# Binder mutations against the BTB domain of SANBR

The target is the BTB domain of human SANT and BTB domain regulator of class switch recombination (SANBR).

Target sequence: MVIHVCDEAKNLKEDFTCPRDLLISEMKYFAEYLSMDAQRWEEVDISVHCDVHIFNWLIKYIKRNTKENKDCEMPTLEPGNVISILISSEFLKMDSLVEQCIQYCHKNM

Starting minibinder sequence: GLKLRLEELIIRHSITEATVRRFRRRFRRAFKRYLKGFIRALKRAGKSKKEVRRAAKRKRRFYRRYMRLILRVAKERFSFTVEIRYRRRVPVN

Predicted complex (target, then binder):
Amino acid sequence: MVIHVCDEAKNLKEDFTCPRDLLISEMKYFAEYLSMDAQRWEEVDISVHCDVHIFNWLIKYIKRNTKENKDCEMPTLEPGNVISILISSEFLKMDSLVEQCIQYCHKNM
Amino acid sequence: GLKLRLEELIIRHSITEATVRRFRRRFRRAFKRYLKGFIRALKRAGKSKKEVRRAAKRKRRFYRRYMRLILRVAKERFSFTVEIRYRRRVPVN
Repeated sequence: MVIHVCDEAKNLKEDFTCPRDLLISEMKYFAEYLSMDAQRWEEVDISVHCDVHIFNWLIKYIKRNTKENKDCEMPTLEPGNVISILISSEFLKMDSLVEQCIQYCHKNM
Repeated sequence: GLKLRLEELIIRHSITEATVRRFRRRFRRAFKRYLKGFIRALKRAGKSKKEVRRAAKRKRRFYRRYMRLILRVAKERFSFTVEIRYRRRVPVN
């Protein structure tokens, strides 16, 4: 699937690709909207309005165990991104990542 | 012949007060679990009751400060909106 990301604050746009099943399994927010409505609708488009660098981080994270990311560096939590990642992961229902962000916050208190 | 028209449905979600409430509850529960484990670890390390109490108080203080920061960012500075657009062709009546 193609995900269109628009970063209005920085006037940046970027498209990301992700297998549908991986998107649904890693970002549970999409499970309801991509599973049920596919039977009634011919096309579905996803647009996300957010910081494009944060979304790029999330996409690298969900692809962490795929062959296409075999040689890619694992994205890391840092003081500059952890709050944004935490809020985004909570919204997208990425429970494991939410817990990792919370643990990061607790260790660095 | 049969004419077709494009039908669309747009679902749009942004961070809302409900999102913030769910997040606050999850973070609080996680901190309670963390604090229990933190206290247990200090006791296993042989720390006195006084040392444990003071360490727990510091952790609660940092939790409150961090929660205020996170909520401020979520409400005032962070923008995250998902739009899902569905399309199909249907007969004109």

All structures and binding outcomes here are predicted by computation rather than measured.

## Trial 1: Tyr86→Leu

Consider Tyr86→Leu in the binder's second strand. Does it raise, lower or preserve binding relative to the reference, the best design so far (here, the starting sequence)?

Prediction: It preserves binding. Tyr86 lies against target Asp37, Trp41 and Val44 and hydrogen-bonds to the backbone of target Tyr33. Leucine keeps only the Trp41 and Val44 contacts, suggesting that hydrophobic packing is enough. Only improvements are carried forward, so the reference stays.

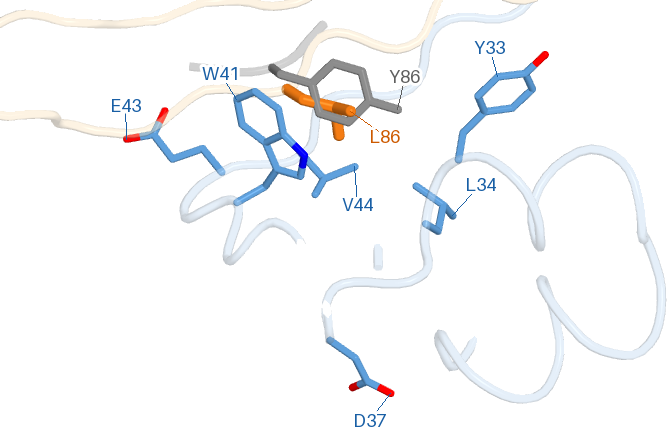
Tyr86→Leu, with the old side chain gray, the new one orange and target residues, including Tyr33, Trp41 and Val44, blue. In every panel, a dashed line is a polar contact in that particular model; some don't hold up in repeat predictions, and the text doesn't count them.

## Trial 2: Arg85→Pro

Is Arg85→Pro, in the second strand, a gain, a loss or neutral for binding?

Prediction: A loss. Arg85 pairs backbone to backbone with target Asp45, whereas proline merely rests against target Val44. Binder Glu7 and Leu9 also lose contact with target Trp41. Proline has no amide hydrogen to donate and restricts the backbone, so it probably disrupts the strand pairing. Arg85 stays.

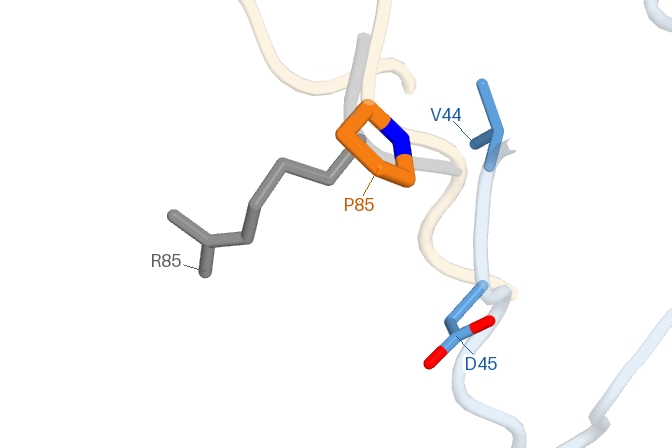
Arg85→Pro beside target Val44 and Asp45.

## Trial 3: Arg88→Met

Should Arg88→Met, further along that strand, be avoided?

Prediction: Not necessarily; it is neutral. Methionine gives up arginine's hydrogen bond to the backbone of target Arg40 but still lies against target Trp41 and Glu42. A positive charge seems unnecessary here. The reference is unchanged.

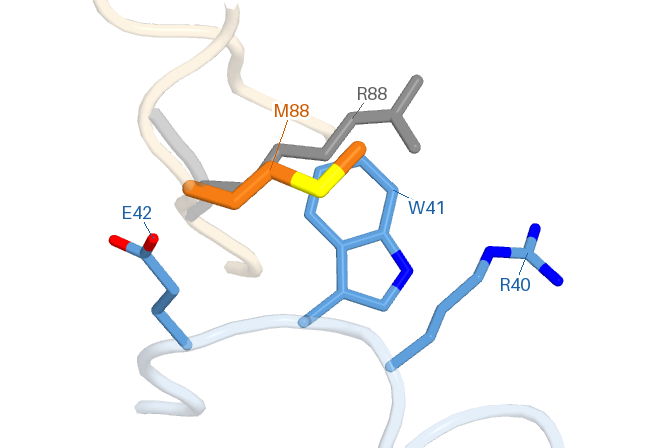
Arg88→Met with target Arg40, Trp41 and Glu42.

## Trial 4: His13→Asn and Arg33→Lys

How do His13→Asn in the first strand and Arg33→Lys in the first helix alter recognition of the target?

Prediction: Recognition is essentially unchanged. Asparagine retains histidine's hydrogen bonds to target Tyr29 and Tyr33, perhaps explaining why lost packing against target Tyr33 and Phe91 is tolerated. Arg33 only grazes target Glu99, and lysine finds no lasting partner. Neither mutation is kept.

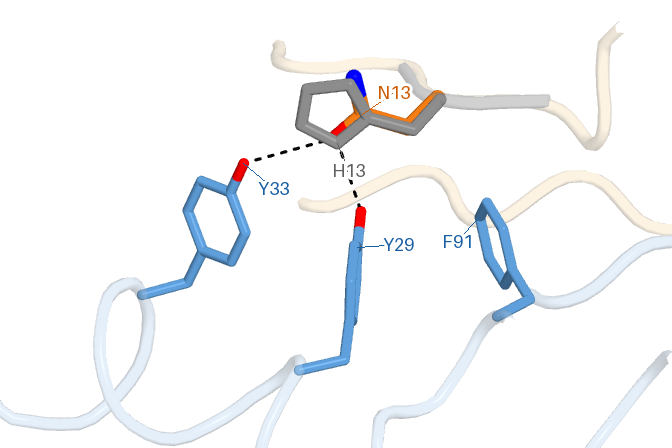
His13→Asn among target Tyr29, Tyr33 and Phe91.

## Trial 5: Phe78→Tyr

What does Phe78→Tyr, in the second helix, do to affinity?

Prediction: It leaves affinity about the same. Phe78 sits against target Ser84, Ile87 and Ser88. Tyrosine still meets Ser84 and Ile87 and now hydrogen-bonds to Ser88. That bond may only repay the cost of taking a hydroxyl out of water. The reference keeps phenylalanine.

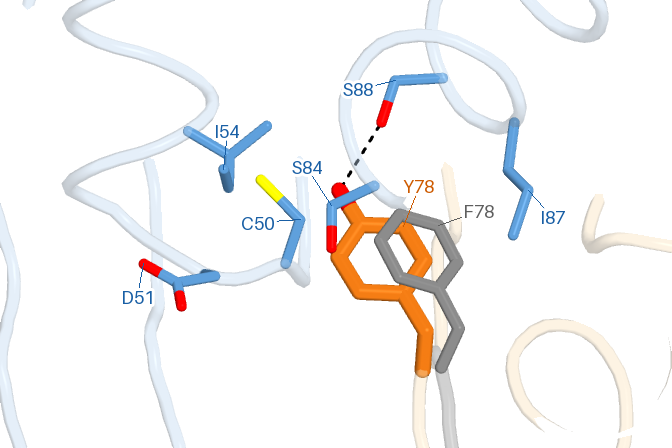
Phe78→Tyr near target Ser84, Ile87 and Ser88.

## Trial 6: Tyr86→Phe

Consider Tyr86→Phe in the second strand. Does binding rise, fall or hold?

Prediction: It holds. The hydrogen bond to target Tyr33 disappears with the hydroxyl, while the ring stays against target Trp41 and Val44 and exchanges Asp37 for Met36. As with leucine, a hydrophobic side chain appears sufficient. Tyr86 remains.

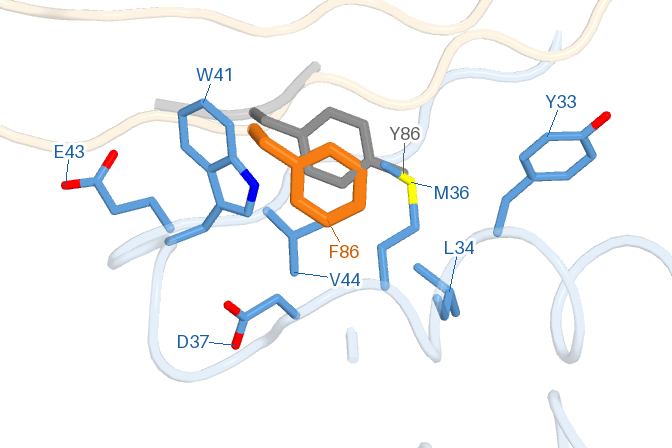
Tyr86→Phe with target residues including Met36, Trp41 and Val44.

## Trial 7: Glu83→Asp

Would you label Glu83→Asp, in the second strand, a gain, a loss or neutral?

Prediction: Neutral. Both residues pair through their backbone with target Ser47, which is probably this position's main job. Aspartate adds a hydrogen bond to target His49, while binder Arg89 loses its salt bridge and packing with target Glu42. The reference stands.

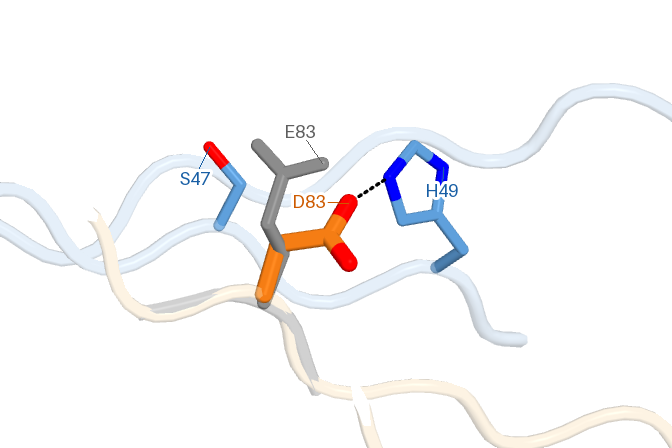
Glu83→Asp beside target Ser47 and His49.

## Trial 8: Ser14→Phe and Phe31→Leu

Should the combination of Ser14→Phe in the first strand and Phe31→Leu in the first helix be avoided?

Prediction: Yes, binding drops. Binder position 14 only brushes target Phe91 with either side chain. Phe31, however, leans on target Met109, and the smaller leucine makes no consistent target contact. Losing that aromatic–methionine packing is a plausible cause, although neither mutation is tested alone. Both are discarded.

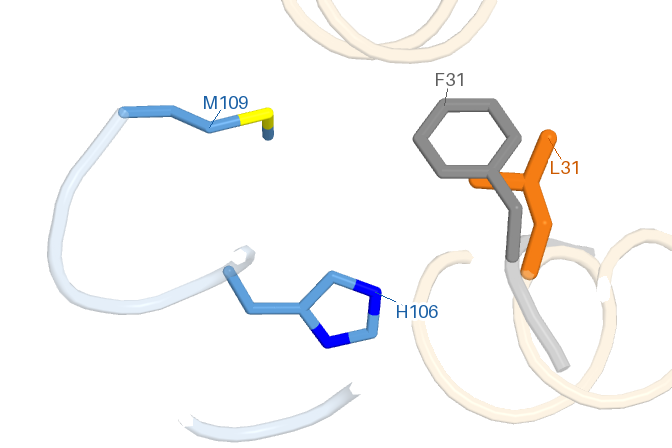
Phe31→Leu near target His106 and Met109.

## Trial 9: Arg87→Asn

How does Arg87→Asn, in the second strand, affect the way the binder recognises the target?

Prediction: Recognition stays much the same. Asparagine loses the salt bridge to target Asp45 but maintains the backbone hydrogen bonds with target Glu42 and Glu43. Strand pairing seems to matter more than charge here. The reference retains Arg87.

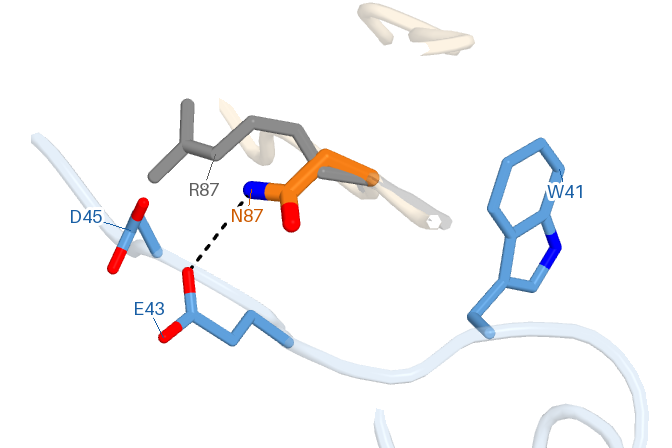
Arg87→Asn with target Trp41, Glu43 and Asp45.

## Trial 10: Glu8→Thr

What happens to affinity with Glu8→Thr in the first strand?

Prediction: It hardly changes. Glu8 has only a glancing contact with target Trp41, and threonine has no stable target contact. Threonine generally suits strands, but this peripheral position appears to offer little to gain. The mutation is not adopted.

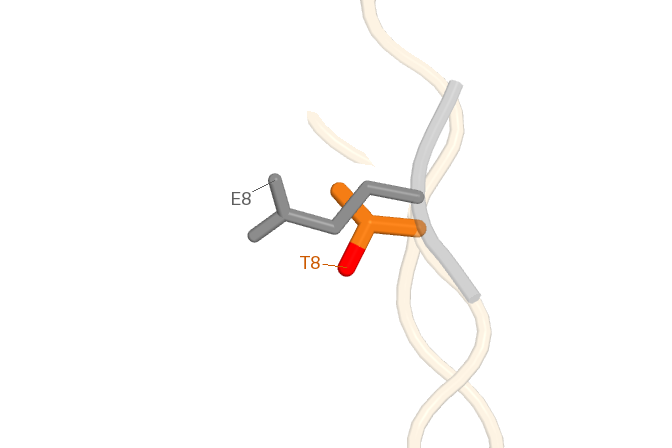
Glu8→Thr, with no target residue near enough to be drawn.

## Trial 11: Arg26→Lys and Ser79→Val

Consider Arg26→Lys in the first helix with Ser79→Val in the loop after the second helix. Do they raise, lower or preserve binding?

Prediction: They preserve it. Lysine, also positively charged, reproduces arginine's salt bridges to target Glu90 and Asp95. Valine, like serine, only skims target His49, Cys50 and Asp51. Such similar contacts fit the neutral outcome, and the reference stays.

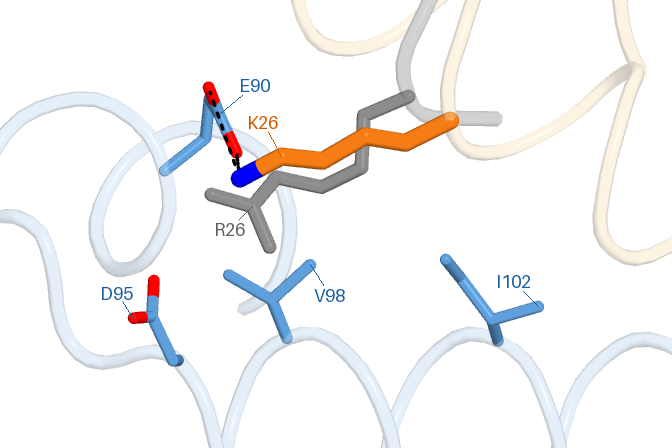
Arg26→Lys with target Glu90, Asp95, Val98 and Ile102.

## Trial 12: Phe62→Ala

Does Phe62→Ala, in the second helix, count as a gain, a loss or neutral?

Prediction: A gain. Alanine touches target Met109, as phenylalanine does. Binder Arg22 gains a salt bridge to target Glu90, but this also appears in neutral and worse variants, so the contacts do not explain the improvement. The large ring may simply crowd the site. This variant becomes the reference.

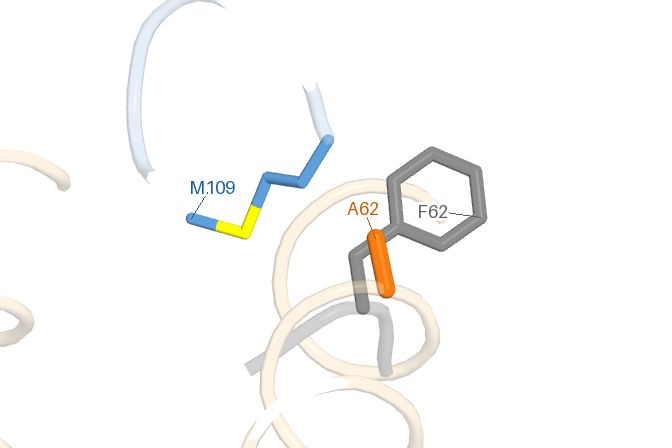
Phe62→Ala beside target Met109.

## Trial 13: Ala74→Gly and Arg77→Leu

Should Ala74→Gly with Arg77→Leu, both in the second helix, be avoided?

Prediction: No, together they boost binding. Arg77 has no settled contact with the target, whereas leucine rests on target Ile87. Binder position 74 only grazes Ile87 before and after. Binder Ile15 also reaches Ile87, and Thr19 meets target Phe91, while binder Phe78 loses its hold on target Ser84 and Ile87.

Better hydrophobic cover for Ile87 may explain the gain, but the mutations cannot be credited separately. Both join Ala62 in the reference.

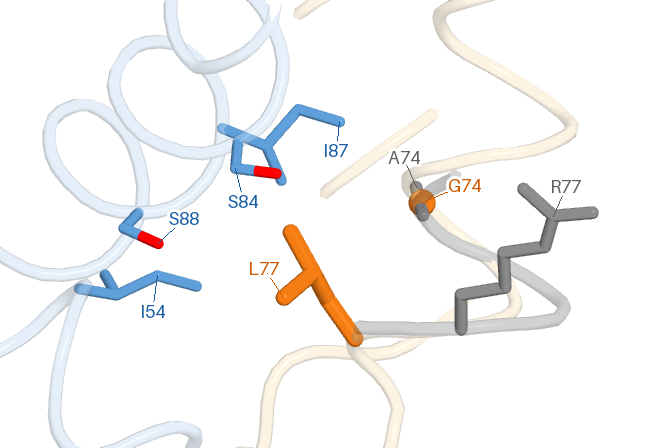
Arg77→Leu and Ala74→Gly near target Ile54, Ser84, Ile87 and Ser88, with the old binder overlaid on the new pose.

## Trial 14: Arg85→Asn

How does Arg85→Asn, in the second strand, alter recognition?

Prediction: Recognition is about the same. Asparagine keeps the backbone hydrogen bond to target Asp45 that proline loses. The comparison suggests that this position depends on a backbone able to pair, more than on arginine's side chain. The reference is unchanged.

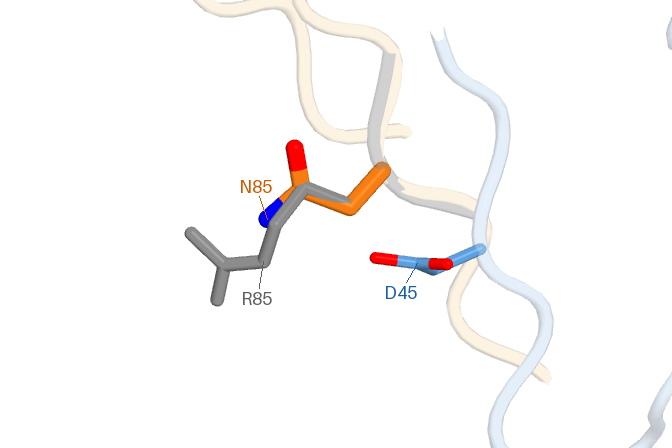
Arg85→Asn beside target Asp45.

## Trial 15: Phe23→Val

What does Phe23→Val, in the first helix, do to affinity for the target?

Prediction: It raises affinity. Phe23 contacts target Leu86, Glu90 and Ile102; valine keeps Leu86 and Glu90 and trades Ile102 for Ile87. Elsewhere, binder Tyr34, Ile70 and Val82 gain contacts with target Met109, Leu86 and Phe91, respectively. The smaller side chain may let the helices settle more snugly against the target. Val23 enters the reference.

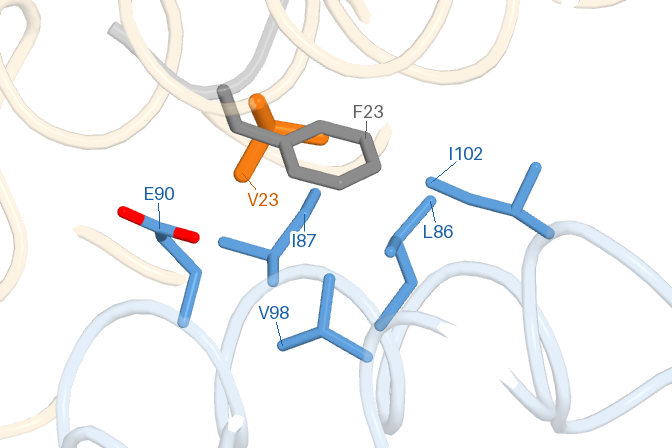
Phe23→Val among target Leu86, Ile87, Glu90, Val98 and Ile102.

## Trial 16: Phe80→Asn

Consider Phe80→Asn, in the loop leading into the second strand. Is binding raised, lowered or preserved?

Prediction: Preserved. Phe80 nestles against target Val48, Cys50 and Phe91, while asparagine touches only Cys50. The contacts do not explain why losing this hydrophobic packing costs so little. The reference keeps Phe80.

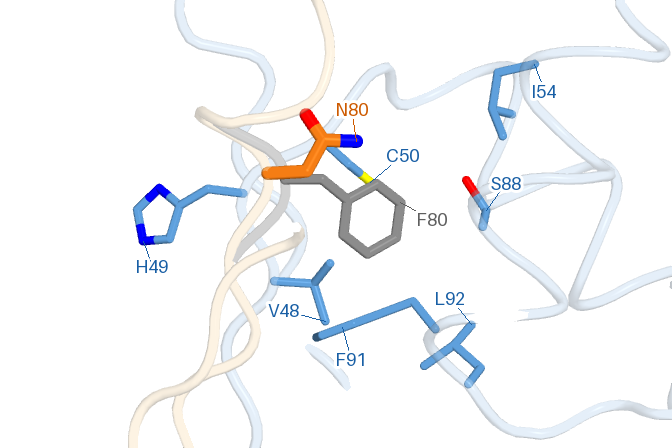
Phe80→Asn with target residues including Val48, Cys50 and Phe91.

## The design with Phe23→Val, Phe62→Ala, Ala74→Gly and Arg77→Leu

The best design in the series is the variant from trial 15, which is predicted to bind far better than the start and has a confidently modelled interface.

Final sequence: GLKLRLEELIIRHSITEATVRRVRRRFRRAFKRYLKGFIRALKRAGKSKKEVRRAAKRKRRAYRRYMRLILRVGKELFSFTVEIRYRRRVPVN

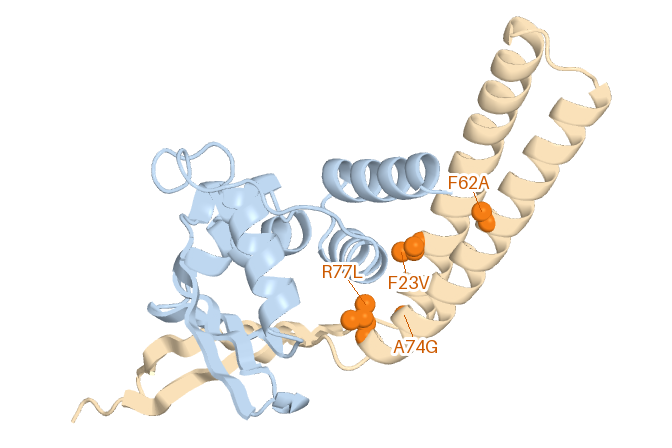
The whole final complex, with the target pale blue, the binder pale orange and side chains that differ from the start as orange spheres.

## What this target wants from a binder

The predictions favor a binder strand, here residues 81–89, whose backbone pairs with the target strand running from Glu42 to His49. Side chains can vary: aspartate is tolerated at binder position 83, asparagine at 85 or 87, and methionine at 88. Position 86 accepts tyrosine, phenylalanine or leucine against target Trp41 and Val44. Binder Val82 and Ile84 supply hydrophobic contacts to the target's aromatic residues, though neither is varied. Nearby, histidine or asparagine at binder position 13 can hydrogen-bond to target Tyr29.

Across the target's helices, the predictions favor closely fitting hydrophobic residues over sheer bulk: valine at binder position 23 against target Leu86 and Ile87, and alanine at 62 against target Met109. Leucine at 77, also against Ile87, is favored in combination with glycine at 74. Arginine or lysine at binder position 26 complements target Glu90 and Asp95.

The predictions argue against proline at binder position 85 and against combining Ser14→Phe with Phe31→Leu. Smaller is therefore no general rule, and keeping binder Phe31 against target Met109 is the cautious choice.